Designing a nanobody against a winged helix-turn-helix regulator

The target is a winged helix-turn-helix transcriptional regulator from Eubacteriales, or possibly one domain of it.

Target sequence: MTQKNDFYDENAELLKALSNPTRLKIICLLSENKCNVVSIETSLGIKQSNISRQLFVLKSAGIVKGEREGNEIFYEIINEKVIRLVNCLEN

Starting nanobody, 116 residues: QVQLQESGGGLVQAGGSLRLSCAASGNSISNFLVGWYRQAPGKEREFVAGIGPTIIEYADSVKGRFTISRDNAKNTVYLQMNSLKPEDTAVYYCAADDQEIGYFYWGQGTQVTVSS

Structure prediction before any mutation:
């Protein structure tokens, strides 16, 4: 049985990480395909330094991870609850 | 409110070391996500390193050479820069993200110049 305080604290932190329009846009984009920073910049029209800052927030919350593929780092959602939340928000 | 002040920049020869400090006042940043960014002339500001309560991240270009750390008692975040290269020449900025209220803060920057 999970501790109820841990459940609320963990999910509150998750929701805080999502409570930003730019981070939501990034998450929606990543919910479709893993992306590198350049493709996120191209898709959203947001400078790479801002995207990197937002990705650091999302990584800190355990929502995304980056993996090196060749000379680039690709990001993907690793939190299954976030995938379900995005599907809920889109429908 | 939080104010951030960077210090520790300067001129150093290639291969040398510098330690940058980002001192915060006004409120504790112990639970903030704090990052170092740098901007060389004519280039976009880029991420260098970040530290949060449970995570540390580095840009690939600085991994193994730079170390980020924090001292919560001093309300300060550090960037230890070793094996410096001329390519590391830039103004270094500290940024702190308060995830509780959705605000972030920039410092004024400190110049790092690495001569060959």
């Amino acid at each position: 049985m999970t501790q109820k305080n841990d459940f609320y604290d963990e999910n509150a932190e998750l929701l805080k990480a999502l409570s930003n329009p730019t981070r939501l846009k990034i998450i929606c984009l990543l919910s479709e395909n893993k992306c590198n920073v350049v493709s996120i910049e191209t898709s959203l029209g947001i400078k790479q330094s801002n995207i990197s800052r937002q990705l650091f927030v999302l990584k800190s919350a355990g929502i995304v991870k980056g993996e090196r593929e060749g000379n680039e780092i690709f990001y993907e959602i690793i939190n299954e609850k976030v995938i379900r939340l995005v599907n809920c928000l889109e429908n | 409110q939080v104010q951030l002040q960077e210090s520790g920049g300067g001129l150093v020869q290639a291969g040398g070391s510098l330690r940058l400090s980002c001192a915060a006042s006004g409120n504790s940043i112990s639970n903030f996500l704090v990052g170092w960014y740098r901007q060389a002339p004519g280039k976009e500001r880029e991420f260098v390193a970040g530290i949060g309560p449970t995570i540390i991240e580095y840009a690939d270009s600085v991994k193994g050479r730079f170390t980020i750390s924090r001292d919560n008692a001093k309300n300060t975040v550090y960037l230890q820069m070793n094996s410096l290269k001329p390519e590391d020449t830039a103004v270094y900025y500290c940024a702190a993200d308060d995830q509780e209220i959705g605000y972030f803060y920039w410092g004024q920057g400190t110049q790092v110049t690495v001569s060959s």

The site is mostly helical. One stretch of the target presents Ser49, Ser52, Arg53, Gln54, Phe56, Val57, Lys59 and Ser60. Glu13, Lys16 and Arg23 lie on other helices, and Arg68 on a strand. Numbering runs sequentially along each chain and follows no antibody scheme.

Every structure and outcome here comes from prediction, and no binding has been measured. Each variant is built on and compared with the reference, the best design so far.

1. What does E57D+F104E do to the strength of the complex? Nothing notable, by prediction. In CDR2, the shorter Asp57 keeps the salt bridge to target Lys59 but stops packing against it. In CDR3, Glu104 replaces phenylalanine's packing on target Arg53 with a salt bridge. The mutations may offset each other or may both matter little. The starting design remains the reference.

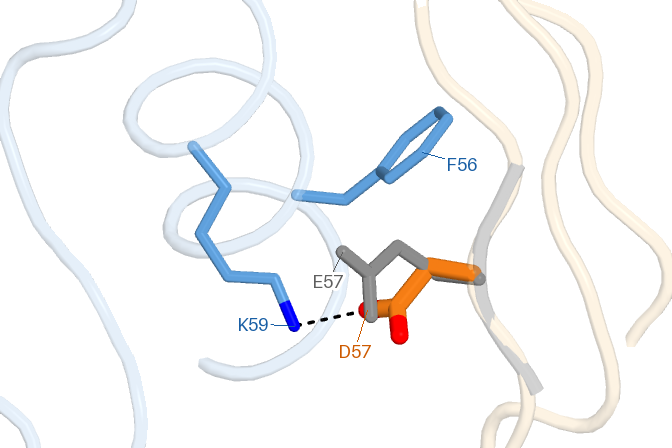
E57D beside target Phe56 and Lys59, with the old side chain in gray, the new one in orange and target residues in blue. In every panel, a dashed line is a polar contact in that particular model; the text follows the consensus of the predictions, so the two can differ.

2. Could Q99N+E100D give the binder a tighter hold? No, the predicted hold stays similar. Shortening CDR3's Gln99 costs its hydrogen bond to target Arg23 and its packing on Val57. Binder Asp100, like the glutamate before it, pairs with target Lys16 while lying near the like-charged Glu13. The lost contacts seem dispensable, but neither mutation is kept.

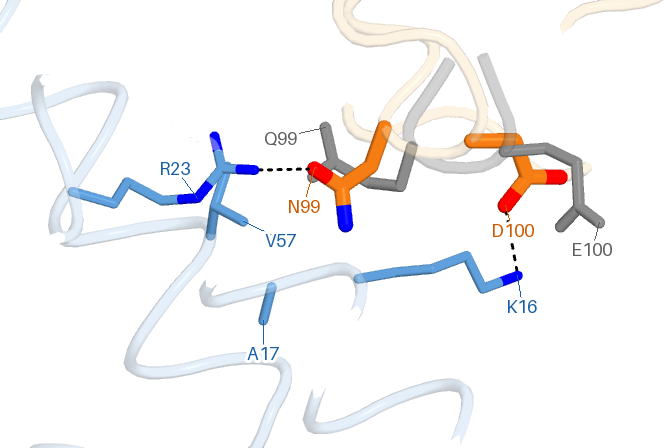
Q99N+E100D with target Lys16, Ala17, Arg23 and Val57.

3. Is V34F+Y103A beneficial, detrimental or neutral? Beneficial, in the model. CDR1 position 34 only grazes target Phe56 with either side chain, and CDR3 position 103 has no lasting target contact before or after. Elsewhere, the binder's framework Tyr37 gains packing on target Ser49. The effect may be indirect, and neither mutation can be credited alone. This variant becomes the reference.

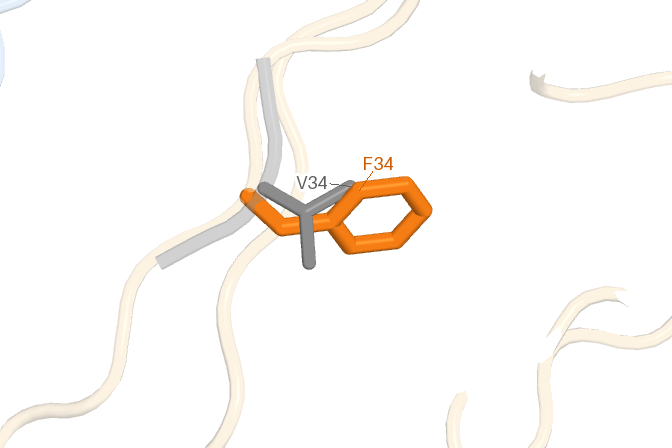
V34F, with no target residue near enough to be drawn.

4. How does D97M affect the strength of the complex? It is predicted to weaken it greatly. Asp97 in CDR3 packs against target Arg53 and forms a salt bridge with it. With methionine, the binder cannot be placed reliably. Losing the charge that complements the arginine is a likely cause, and the mutation is dropped.

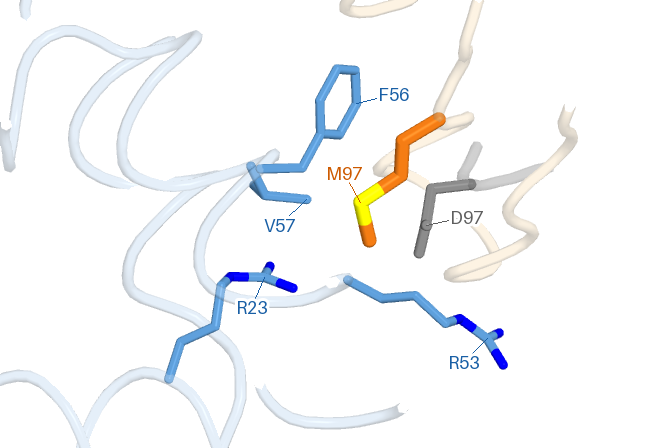
D97M with target Arg23, Arg53, Phe56 and Val57.

5. Might L33S tighten the binder's grip? No, a far looser grip is expected. Leu33 in CDR1 rests on target Phe56, Val57 and Ser60, and the serine variant has no dependable binding arrangement. A small polar side chain probably leaves this largely nonpolar patch poorly covered. Leucine stays.

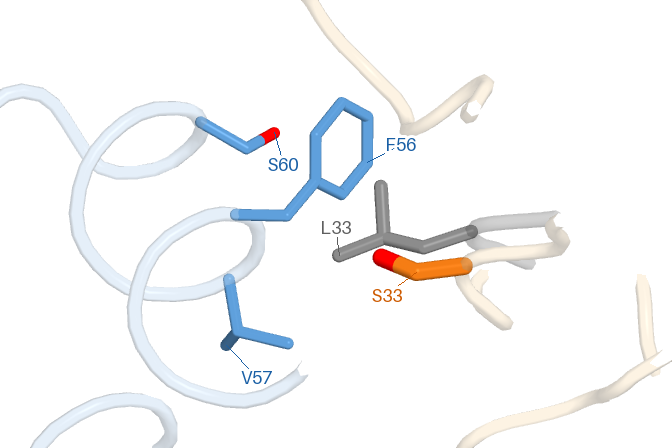
L33S with target Phe56, Val57 and Ser60.

6. Should we call G52L+E57D beneficial, detrimental or neutral? Strongly detrimental, by prediction, with no convincing placement of the binder. In the reference, CDR2's Gly52 just brushes target Phe56, while Glu57 packs on it and pairs with Lys59. E57D was tolerated in the first variant, so suspicion falls on Leu52, which may crowd the interface or strain the loop. It is not tested alone, and both mutations are discarded.

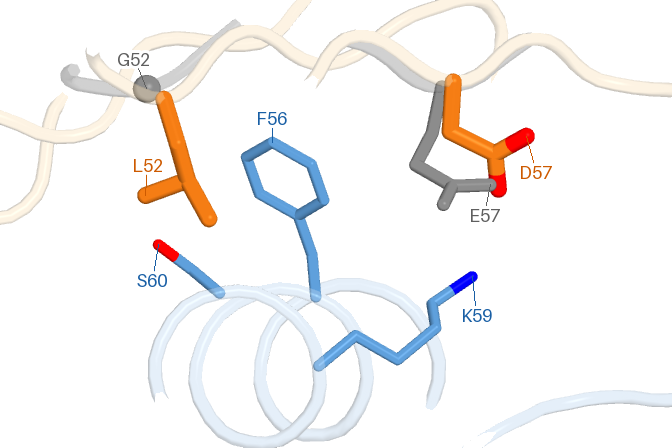
G52L+E57D laid onto the earlier design's pose, with target Phe56, Lys59 and Ser60.

7. What does Q99V do to the complex? It strengthens it in the model. In the current reference, binder Gln99 no longer bonds to target Arg23 and only skims Lys16 and Val57. Valine packs against both. A compact nonpolar group plausibly suits target Val57 and the hydrocarbon stem of the lysine better than an amide does. This is the new reference.

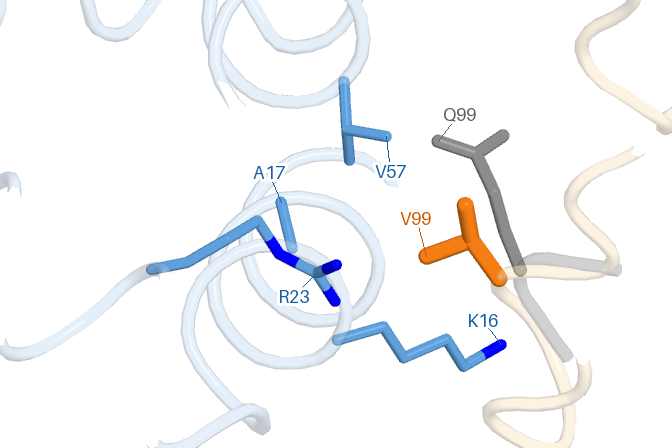
Q99V with target Lys16, Ala17, Arg23 and Val57.

8. Could V99I give a tighter hold? No, the computed hold is about the same. Isoleucine packs on target Lys16 and Val57 just as valine does. There appears to be room for the extra carbon but no reward for it, so the binder keeps Val99.

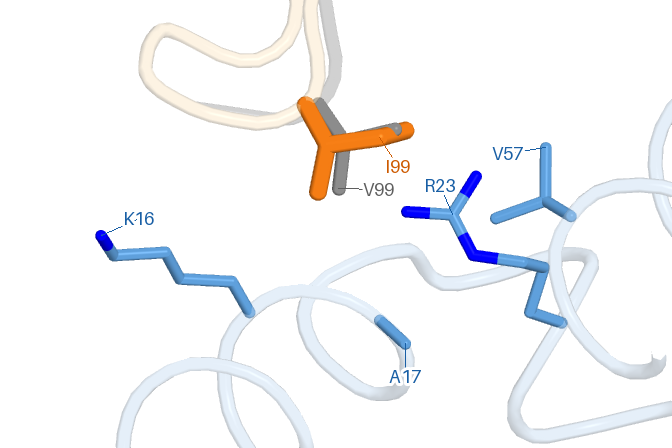
V99I with target Lys16, Ala17, Arg23 and Val57.

9. Which word fits E100W: beneficial, detrimental or neutral? Detrimental, according to the prediction. Tryptophan removes the like-charge pairing with target Glu13, packs on Ala12, Glu13 and Lys16, and makes a backbone hydrogen bond to Lys16. But the salt bridge to Lys16 goes, as does the one between binder Asp97 and target Arg53. The broader packing apparently cannot repay those losses, and Glu100 stays.

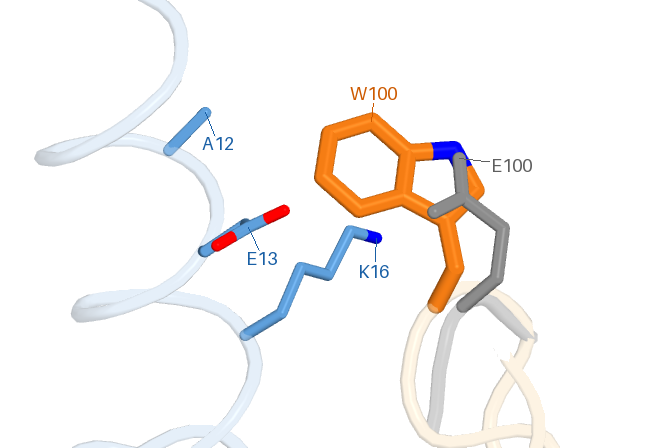
E100W with target Ala12, Glu13 and Lys16.

10. What happens to the strength of the complex with L33M+F34M? It is predicted to fall. Binder Met33 reaches the same target residues as leucine, Phe56, Val57 and Ser60, and position 34 still hardly meets Phe56. Elsewhere, binder Tyr37 loses its packing on target Arg53, and binder Val99 on target Lys16. Either flexible methionine could be changing how the nanobody sits. Neither is kept.

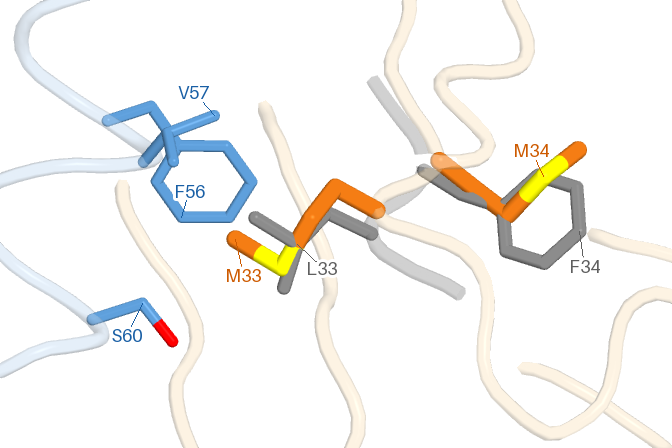
L33M+F34M with target Phe56, Val57 and Ser60.

11. Can L33Y tighten the hold? No, the modelled hold is much looser. Tyrosine still packs on target Phe56, Val57 and Ser60, but binder Val99 comes away from target Lys16. That loss hardly explains so large a drop. The rigid ring may simply fit the patch less well than leucine, which is retained.

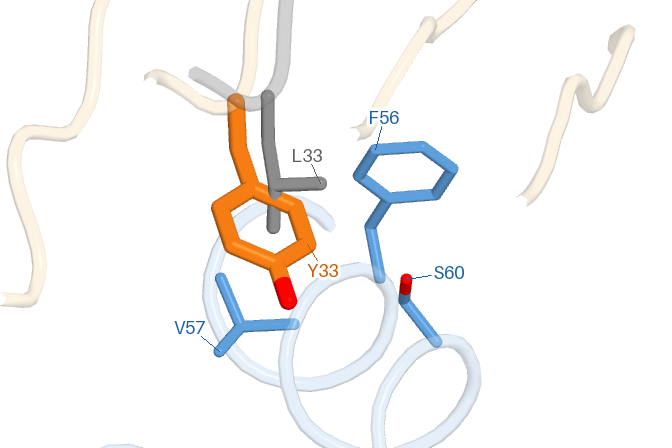
L33Y with target Phe56, Val57 and Ser60.

12. Does G50D count as beneficial, detrimental or neutral? Severely detrimental, as computed. Gly50 in CDR2 lies at the edge of contact with target Phe56, and aspartate leaves the binder without a credible position. It probably forces bulk and charge into a tight space beside the aromatic ring. The glycine stays.

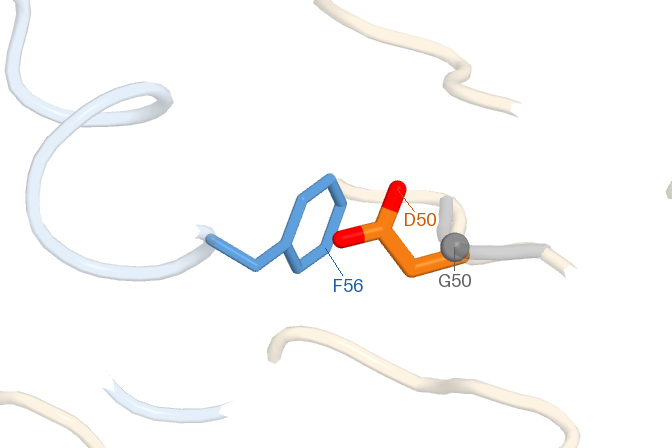
G50D laid onto the earlier design's pose, with target Phe56.

13. What does D97E+F104M do to the strength of the complex? It weakens it sharply in the prediction. Both original binder residues pack on target Arg53, with Asp97 also supplying a salt bridge and touching Val57. The variant yields no trustworthy pose although position 97 remains acidic. Charge alone may be insufficient there, though Met104 could share the blame. Both mutations are dropped.

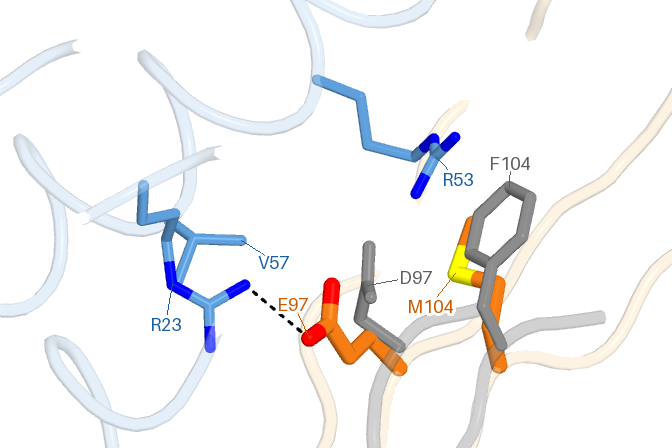
D97E+F104M with target Arg23, Arg53 and Val57.

14. Could D97E+F104Y give a firmer hold? No, a far looser one is predicted. Binder Tyr104 packs on target Arg53 as phenylalanine did. Glu97 forms salt bridges with both target Arg23 and Arg53, but loses aspartate's packing on Arg53 and Val57. D97E is common to this variant and the last, which suggests, without proving, that the longer acid fits poorly. The reference is unchanged.

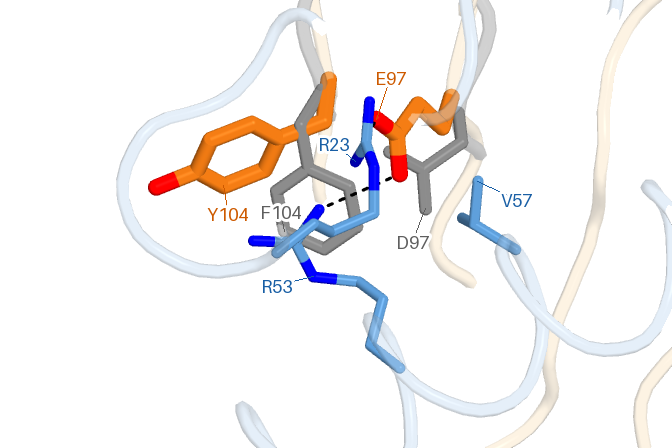
D97E+F104Y with target Arg23, Arg53 and Val57.

15. Is I55L+E100W beneficial, detrimental or neutral? Detrimental, in the model. Leu55 in CDR2 keeps isoleucine's packing on target Phe56, Lys59 and Ser60. Binder Trp100 packs on target Glu13 and Lys16 but again gives up the salt bridge. Since E100W alone is also unfavorable, it could account for the result, leaving the effect of I55L uncertain. Neither is carried forward.

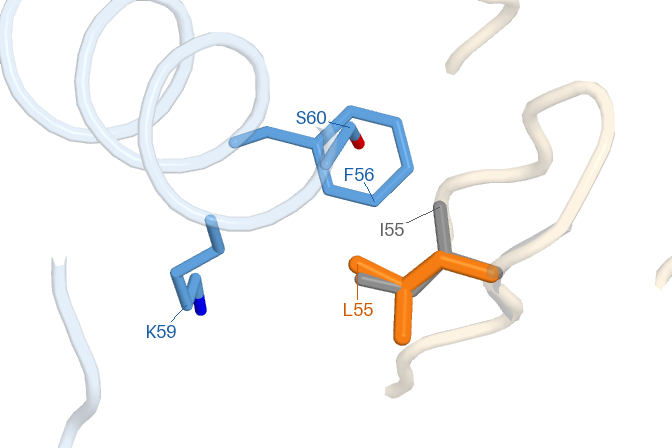
I55L with target Phe56, Lys59 and Ser60.

16. What does F104E alone do to the complex? It is predicted to strengthen it. Glutamate keeps phenylalanine's packing on target Arg53 and adds a hydrogen bond to Gln54. Binder Ala96 and Tyr105 gain backbone hydrogen bonds to that arginine, and framework Trp106 packs against it, though binder Val99 leaves target Val57. Enclosing Arg53 more fully probably explains the gain. The first variant had F104E without benefit, but alongside E57D and in an earlier background. This variant becomes the reference.

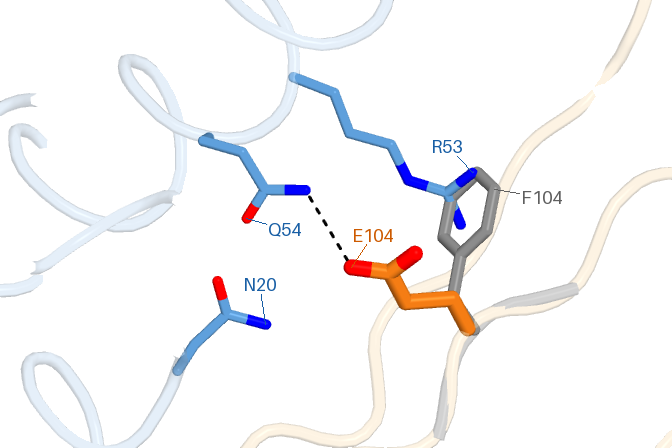
F104E with target Asn20, Arg53 and Gln54.

17. Might D97L give the binder a tighter hold? No, the expected hold is far looser, and no reliable pose emerges. Leucine branches like aspartate and could in principle pack on target Val57, but it cannot form the salt bridge with Arg53. Even with binder Glu104 beside that arginine, Asp97 seems necessary, and it stays.

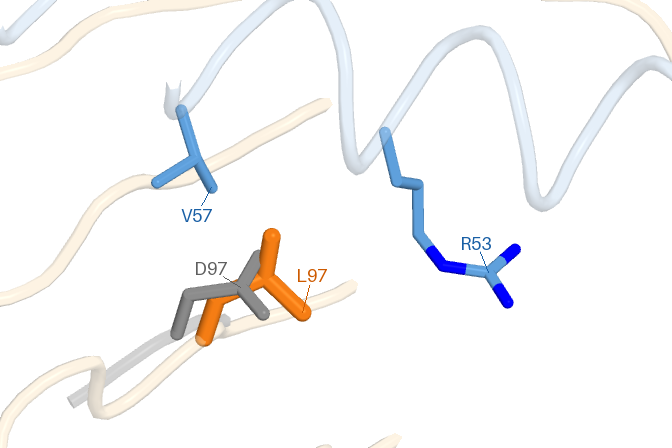
D97L with target Arg53 and Val57.

18. Would you call L33I+D97Q beneficial, detrimental or neutral? Strongly detrimental, by prediction, with the binder's placement left uncertain. Isoleucine moves the branch point of the side chain that covered target Phe56, Val57 and Ser60, and glutamine removes the charge that paired with target Arg53. Earlier results make D97Q a sufficient suspect, so we learn little about Ile33. Both are discarded.

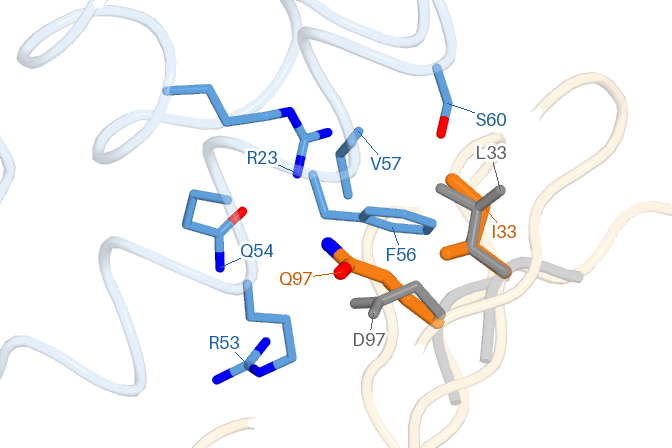
L33I+D97Q with target Arg23, Arg53, Gln54, Phe56, Val57 and Ser60.

19. What does E104D do to the strength of the complex? It greatly weakens it in the model. Aspartate forms a salt bridge with target Arg53, but loses glutamate's packing on that residue and its hydrogen bond to Gln54. Reach seems to matter here more than an added ion pair, and the binder keeps Glu104.

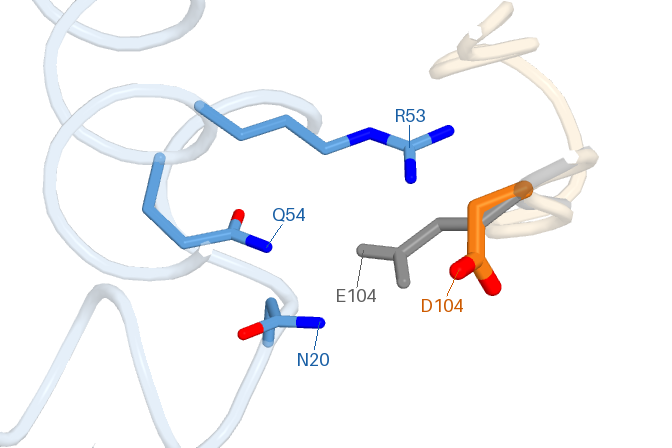
E104D with target Asn20, Arg53 and Gln54.

The best design is variant 16, carrying V34F+Q99V+Y103A+F104E. It is predicted to be far better than the start, with moderate confidence in the modelled interface.

Final sequence: QVQLQESGGGLVQAGGSLRLSCAASGNSISNFLFGWYRQAPGKEREFVAGIGPTIIEYADSVKGRFTISRDNAKNTVYLQMNSLKPEDTAVYYCAADDVEIGAEYWGQGTQVTVSS

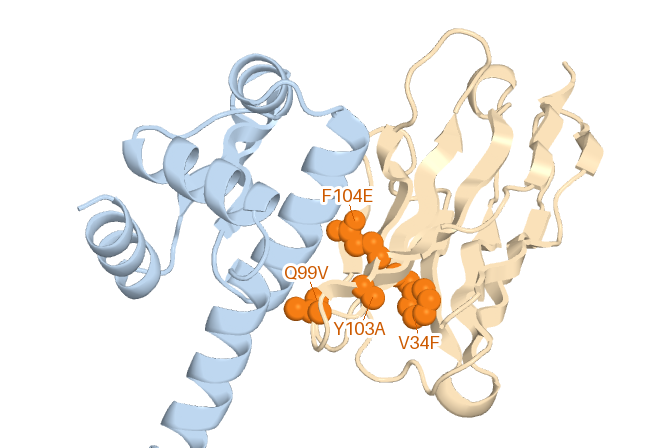
The whole final complex, with the target in pale blue, the binder in pale orange and the side chains that differ from the start as orange spheres.

So what does this target want? The predictions favor surrounding its Arg53. The binder does this with a short acid, Asp97, for the salt bridge, and a longer one, Glu104, that packs on the arginine and reaches target Gln54. Binder Tyr37 and Trp106 add packing, and Ala96 and Tyr105 add backbone hydrogen bonds.

On the target's patch around Phe56, the predictions favor binder Leu33, with Ile55 alongside and glycines kept at 50 and probably 52. Near target Lys16, they favor valine or isoleucine at binder position 99 and an acid at 100. Binder Glu57 and Asp60 pair with target Lys59 and Arg68, though their importance is not isolated. Phe34 and Ala103 are favored as a pair despite making little direct contact.

The models argue against replacing the binder's Asp97, putting serine or tyrosine at 33, crowding the CDR2 glycines, placing tryptophan at 100 or shortening Glu104. An extra salt bridge is no guarantee of a better predicted complex when it comes at the cost of close packing.